Side-chain recognition of a Niabella LuxR-family regulator by a minibinder

The site on this LuxR-family regulatory protein from Niabella posed a problem of mixed chemistry. Its helices and strands presented nonpolar side chains among charged ones, so a binder had to cover hydrocarbon surface without stranding charges away from water. The starting design was a 78-residue minibinder that met the site with two helices. All structures and binding effects reported here came from a prediction model, and none from a laboratory test.

Target sequence: MQTQSQWKVERLSEECILRVTMDISVDDIAALLVNDKSKIDLAKEMIRVRQPLFDALSVREKEILRLVIQPLSNKQVAGALNIALDTVKTHRKNLMRKLSCRSLKELMEYRVFYDG

Starting binder sequence: SMPMFQKLAHVLYNILRMKRLAVEANAKIRSGAVSLDDGHDYLSRELARLRRIVEQFKRDAAEFNRLYASGEPTEADL

In silico complex, binder last:
């Protein structure tokens, strides 16, 4: 029997702390690919490897990356941030290096770490 | 627009992020940097966001599985 999902934040009044409760079924998450648990492990490994690289980016670098992976062209990014086109090209090159990416396709994998 | 594998990774990342946010918020409440009420409001908004991400993934996965079960080839199978 499926219980009703509980998604709440509770005050534990005497300890002045917050408890977060969420009911997430593994089957709901795994149902995508013929219930292949190895895909979950692959996703965990991808996060483990890439998240530190993403977290090391400055706030400004994350702003630029967010636009680049929409994707927007260099001109569109320059316009959105009111900066020079050459500055965008430099940031993009630095992002590729810092994130160990060789292509826009690889860079777009970092969409995982944004609100979206 | 994201491949389904990336959508899965996004859900898992956000579950892990929610755990981290809860730990961090409670540390700030204990230190006095954040009030209990402000922490509650913050975590409630973030939890609602995670719920929306999970529900969207369930819809995307259901649609993907329906297309796959129909036998139509898709380039997104990986």
């Amino acid at each position: 029997m499926q219980t009703q999902s509980q998604w709440k934040v509770e005050r534990l009044s005497e300890e002045c702390i917050l408890r977060v409760t969420m009911d997430i079924s593994v089957d709901d998450i795994a149902a995508l690919l013929v219930n292949d648990k190895s895909k979950i492990d692959l996703a965990k490994e991808m996060i483990r490897v890439r998240q530190p690289l993403f977290d090391a980016l400055s706030v400004r670098e994350k702003e630029i990356l967010r636009l680049v992976i929409q994707p927007l062209s260099n001109k569109q990014v320059a316009g959105a941030l009111n900066i020079a086109l050459d500055t965008v090209k430099t940031h993009r090159k630095n992002l590729m290096r810092k994130l160990s990416c060789r292509s826009l396709k690889e860079l777009m994998e970092y969409r995982v770490f944004y609100d979206g | 627009s994201m491949p389904m594998f990336q959508k899965l990774a996004h859900v898992l990342y956000n579950i892990l992020r929610m755990k981290r946010l809860a730990v961090e918020a409670n540390a700030k409440i204990r230190s006095g940097a954040v009030s209990l009420d402000d922490g509650h409001d913050y975590l409630s908004r973030e939890l609602a966001r995670l719920r929306r991400i999970v529900e969207q993934f369930k819809r995307d996965a259901a649609e993907f599985n329906r297309l796959y079960a129909s036998g139509e080839p898709t380039e997104a199978d990986l």

Each candidate carried substitutions in the binder and was compared with the template, the best design up to that point.

L8M/R20Y was predicted to weaken binding greatly, and the candidate had no reliable placement. Binder L8, in the first helix, had nestled among target I29, K39, I40 and A43, whereas binder R20 only grazed target Q51. Flexible methionine may have filled the leucine's niche poorly, but the tyrosine could also have been responsible.

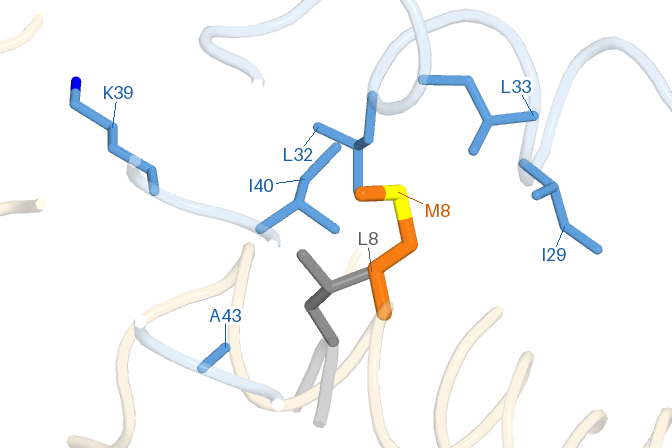
L8M is shown near target I29, K39, I40 and A43, with the old side chain gray, the new one orange and target residues blue. In every panel, a dashed line is a polar contact in that particular model; the description keeps to bonds found in a majority of the models.

The Q6Y/A9K/V54E variant bound more weakly in the model. Tyrosine and glutamate kept their predecessors' contacts with target V112 and W7, respectively. Binder K9 formed a salt bridge with target E109, but lay against nonpolar target A43 and M46 and near the like charge of target R50, which may have outweighed that gain.

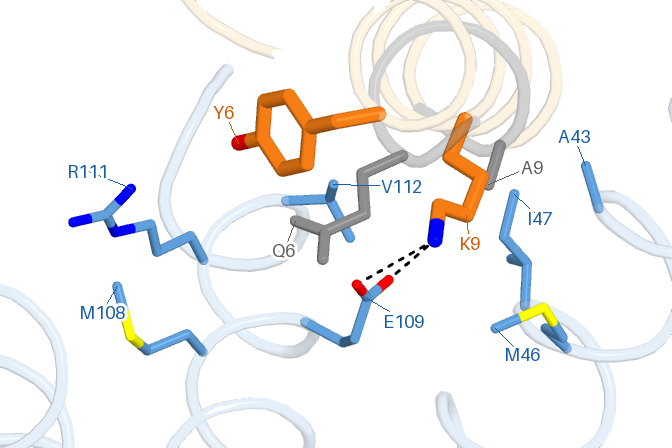
A9K and Q6Y are shown near target A43, M46, E109 and V112.

With R51Y/F57D, the binder was expected to bind far worse, and no trustworthy complex emerged. In its second helix, R51 had rested on target W7 and F57 on target I29 and L32. Putting a carboxylate against that aliphatic patch was plausibly costly.

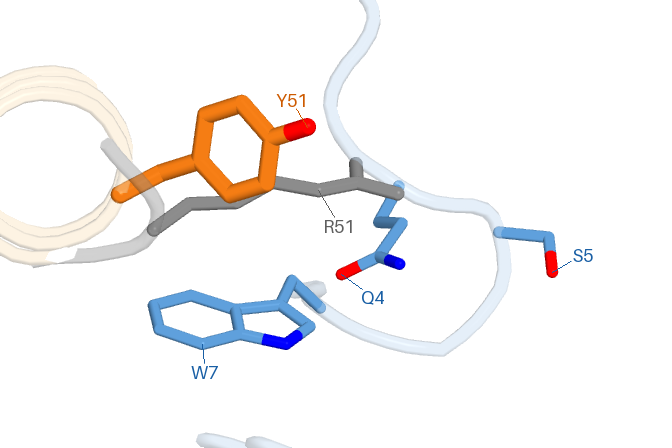
R51Y is shown near target Q4, S5 and W7.

Weaker binding was computed for L12F/D37L/R49M. Phenylalanine pressed against target I40 and K44, which leucine had only brushed, while the other substitutions removed salt bridges to target R11 and D115. The added bulk apparently did not compensate.

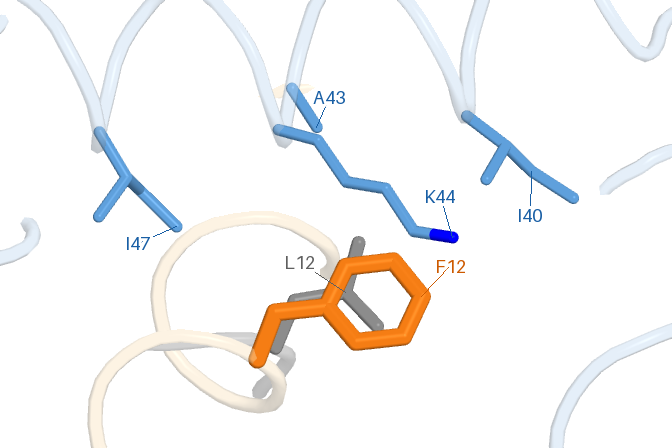
L12F is shown near target I40, A43, K44 and I47.

For R20L/N65W, predicted binding fell sharply, leaving no dependable pose. Binder N65 had hydrogen-bonded to the backbone of target A31, an arrangement that bulky tryptophan might not preserve. Binder R20 had again been replaced, although its marginal contact offered little explanation.

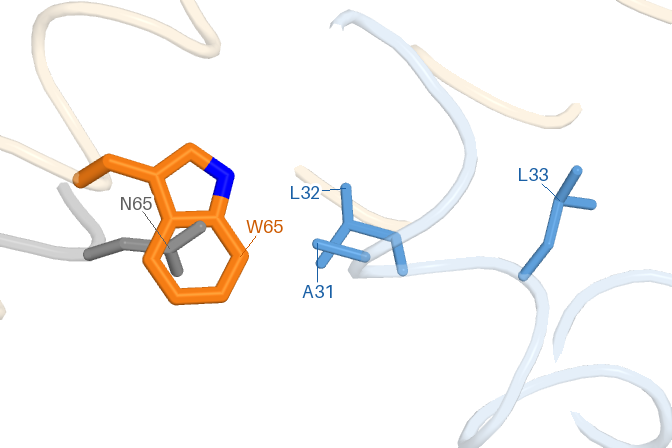
N65W is shown near target A31, L32 and L33.

L50I/A61F lowered modelled binding relative to the template. In the second helix, isoleucine lost the leucine's contact with target M22 and scarcely reached target W7. Phenylalanine met target A31, but binder F57 left target I29, suggesting that the new ring disturbed nearby packing.

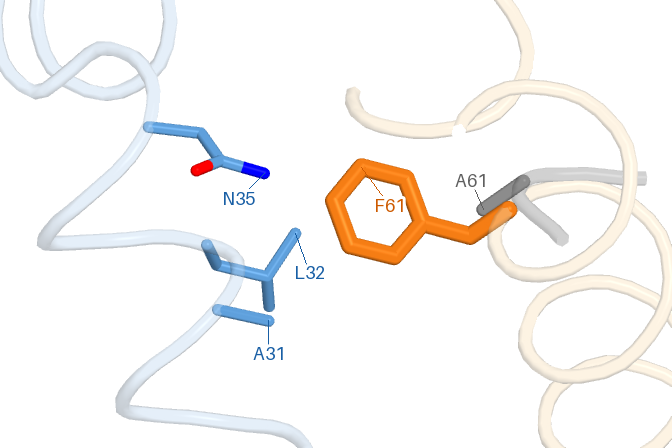
A61F is shown near target A31, L32 and N35.

I15P/A22P was predicted to impair binding severely, and its position on the target was uncertain. Binder I15 had contacted target I24, and binder A22 had skimmed target V20. Proline lacks a backbone amide hydrogen, so these substitutions probably disrupted the first helix.

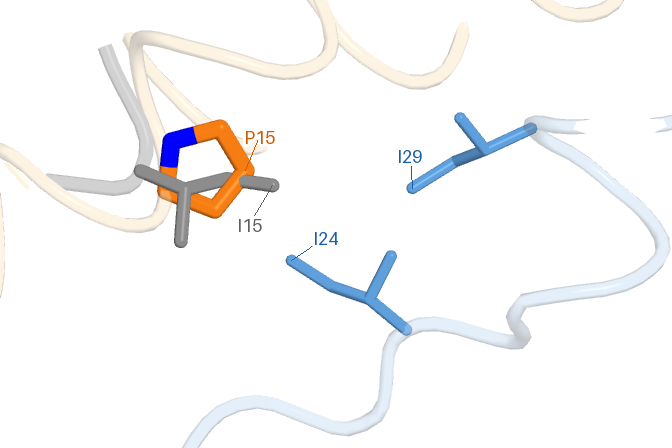
I15P is shown near target I24 and I29, with the variant laid onto the earlier design's pose.

The Q6L/L50A variant bound more strongly in the model and became the template. Whereas glutamine had met only target V112, leucine also reached target M46 and E109, plausibly burying more hydrocarbon surface. Alanine, like isoleucine before it, gave up most of the contact at binder position 50, making leucine the likelier source of the gain.

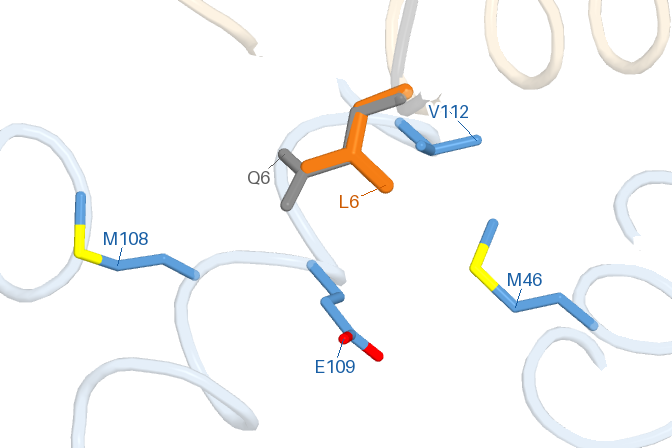
Q6L is shown near target M46, E109 and V112.

With L36A/R51A, the binder was expected to bind about equally well. Binder A36 loosened the contacts with target R11 and L18, while binder A51 still touched target W7. Neither long side chain seemed essential.

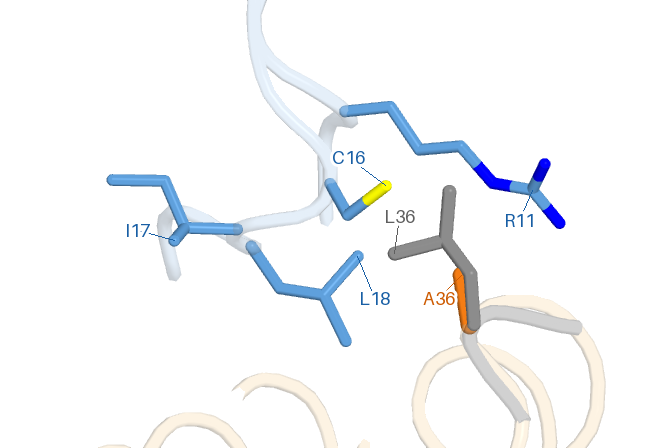
L36A is shown near target R11, C16 and L18.

Essentially unaltered binding was computed for D37Y/K58H/F64Y. The salt bridge to target R11 vanished, and histidine replaced the one to target D28 with a hydrogen bond. Binder Y64 kept contact with target L32 but lost L33. These ion pairs appeared dispensable, although binder L12 gained contacts that could have masked a cost.

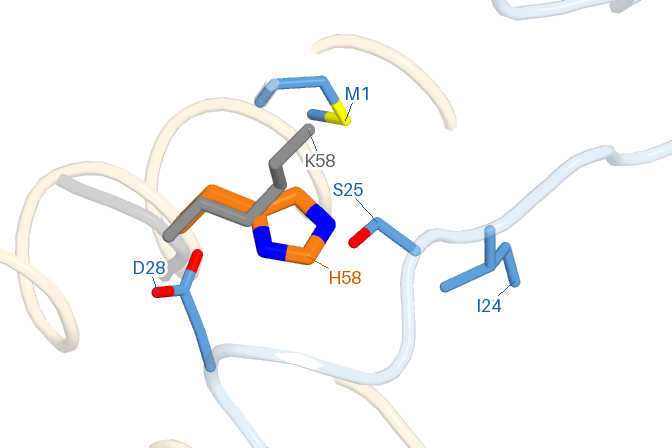
K58H is shown near target I24, S25 and D28.

For A9V/R51H, predicted binding rose, and both substitutions entered the template. Alanine had touched only target V112, whereas valine also engaged target A43, M46 and I47. Histidine merely retained the contact with target W7. The gain therefore probably came from filling a nonpolar recess without the charge that lysine had brought.

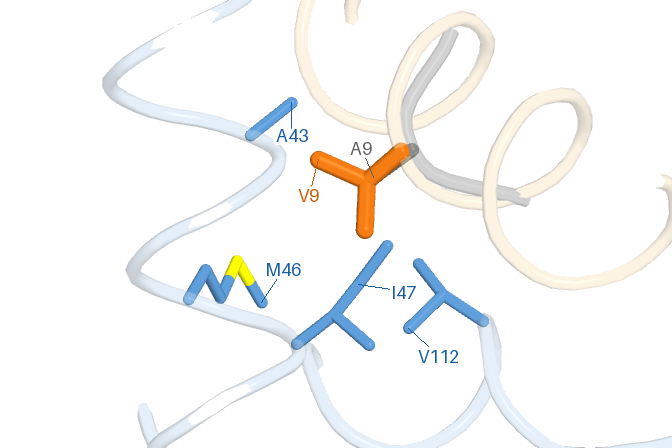
A9V is shown near target A43, M46, I47 and V112.

L16R/A25V left modelled binding roughly level with the template. In the first helix, arginine traded the leucine's contact with target I47 for a hydrogen bond to target Q51, perhaps an even exchange. Valine came only into glancing contact with target L18.

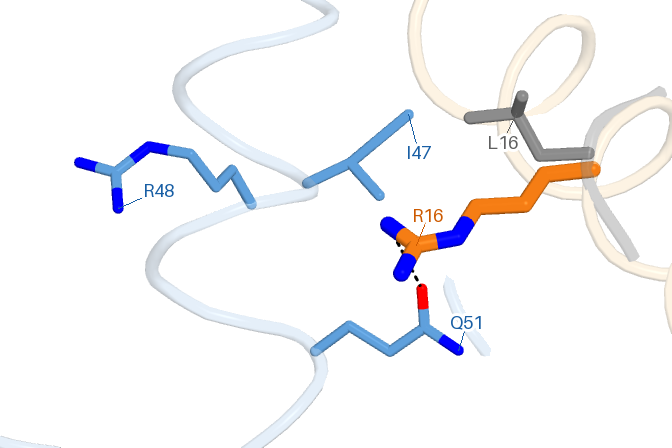
L16R is shown near target I47, R48 and Q51.

L12D/I29L/V54Y was predicted to weaken binding despite new contacts. Binder L29 extended from target L18 to C16 and I17, and binder Y54 added target I24 and a hydrogen bond to the backbone of target S25. Aspartate paired with target K44 but abandoned target A43 and I47, possibly a poor trade on so nonpolar a surface.

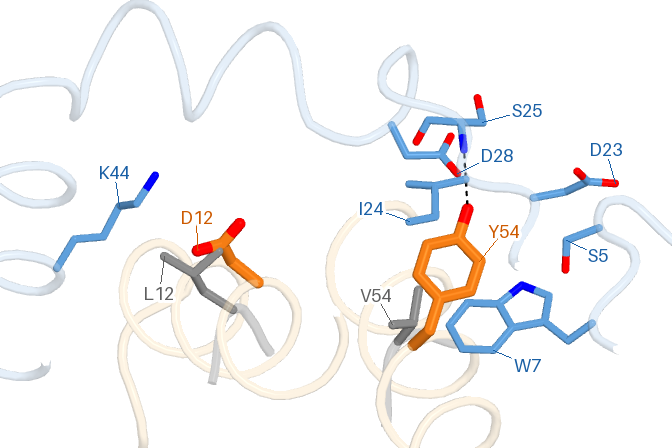
V54Y and L12D are shown near target W7, I24, S25 and K44.

The M2Y/L36D/L47V variant bound more weakly in the model. Tyrosine exchanged target R111 for a hydrogen bond with target E109, and aspartate paired with target R11 but left target L18. The shorter valine no longer reached target K8 or M22. Reduced coverage of the strands may have outweighed the polar gains.

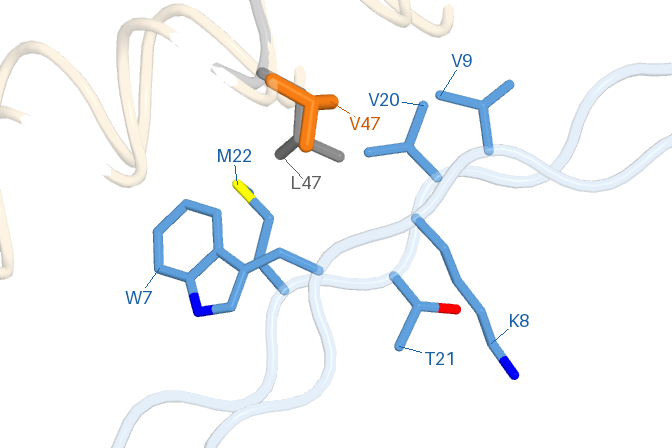
L47V is shown near target W7, K8, V20 and M22.

With L16R/I29V/P73V, the binder was expected to bind better, and this candidate became the template. Arginine now lay against target I47, as leucine had, while binder V29 loosened its hold on target L18. Loop position 73 made no steady contact before or after, although binder Y68 newly reached target V34. The contacts did not clearly explain the gain, and L16R had brought none alongside A25V.

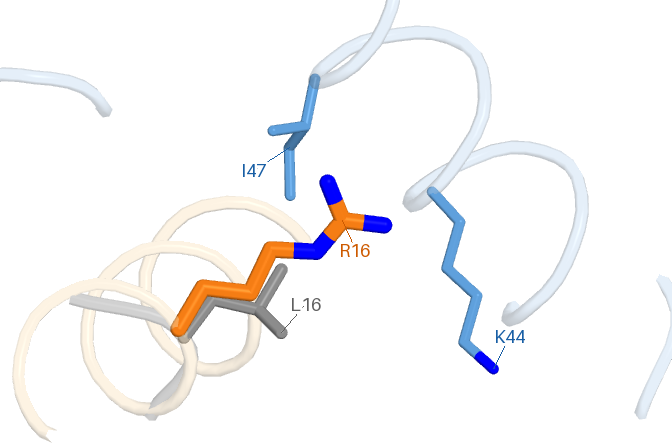
L16R is shown near target K44 and I47.

Little change in binding was computed for H10Q/K19Q. Binder Q10 stayed against target V112 but lost the histidine's hydrogen bond to its backbone, and binder position 19 remained at the fringe of target M22.

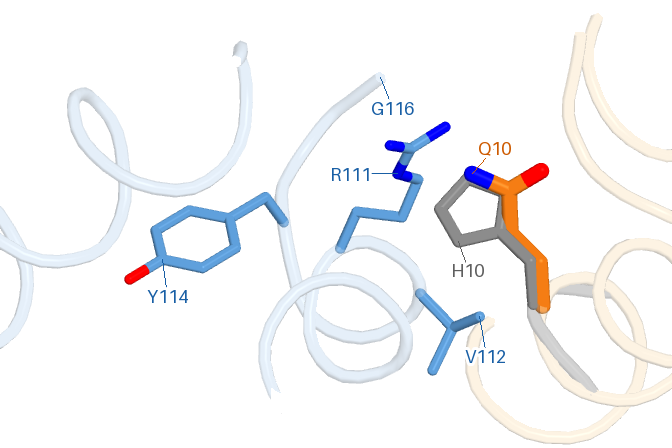
H10Q is shown near target R111, V112 and Y114.

For H10Q/A25V, predicted binding stayed about the same. The same hydrogen bond was lost, and valine again only skimmed target L18. This repetition suggested that the bond contributed little.

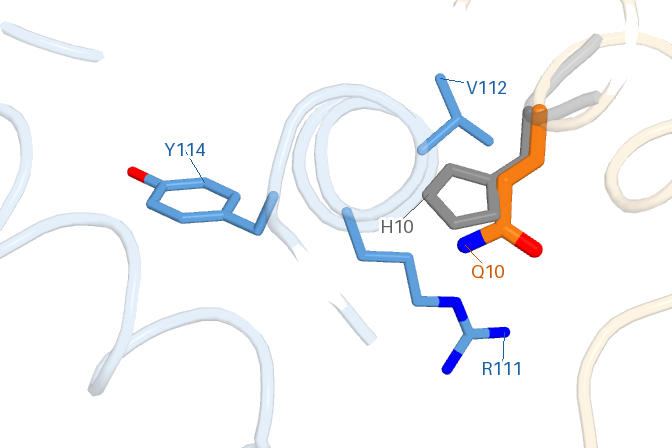
H10Q is shown beside target R111, V112 and Y114.

S44I/V54R reduced modelled binding far below that of the template. The pose shifted, and binder L6 lost target M46 and V112. Isoleucine made firmer contact than serine with target V9, but arginine left target W7 and only approached target D115. Every candidate replacing binder V54 had fared worse, suggesting a preference for a compact nonpolar residue, although none isolated that substitution.

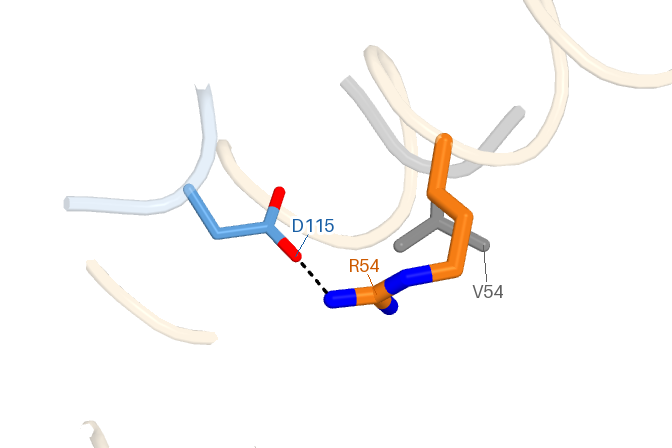
V54R is shown near target D115, with the old binder laid onto the new pose.

The best design thus carried Q6L/A9V/L16R/I29V/L50A/R51H/P73V. It was predicted to bind far better than the starting design, with a confidently modelled interface.

Final binder sequence: SMPMFLKLVHVLYNIRRMKRLAVEANAKVRSGAVSLDDGHDYLSRELARAHRIVEQFKRDAAEFNRLYASGEVTEADL

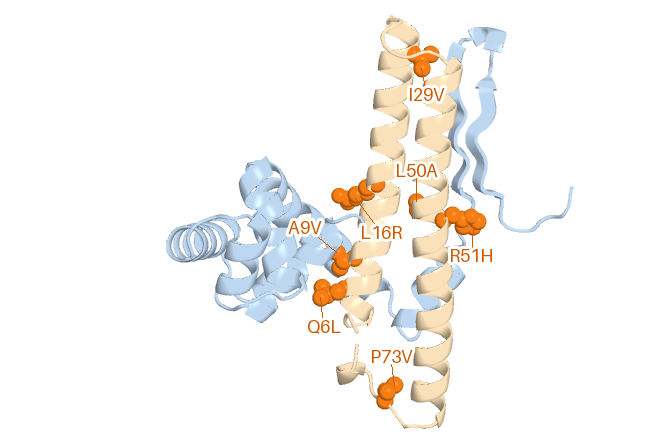
The final complex is shown with the target pale blue, the binder pale orange and side chains that differ from the start as orange spheres.

The predictions favored nonpolar side chains of modest size against the target's helices, notably binder L6 and V9 around target A43, M46, I47 and V112, with binder L8 and L12 retained nearby. They also favored keeping binder L47 across the target's strands, V54 beside target W7, F57 against target L32, and N65 at the backbone of target A31. Binder positions 10, 16, 36, 37, 51 and 58 tolerated some change. Because substitutions came in groups, these preferences remained inferences. The predictions disfavored prolines within the first helix, charges against nonpolar patches even when they formed salt bridges, bulky rings at binder positions 12, 54 and 61, and, less explicably, replacement of binder R20.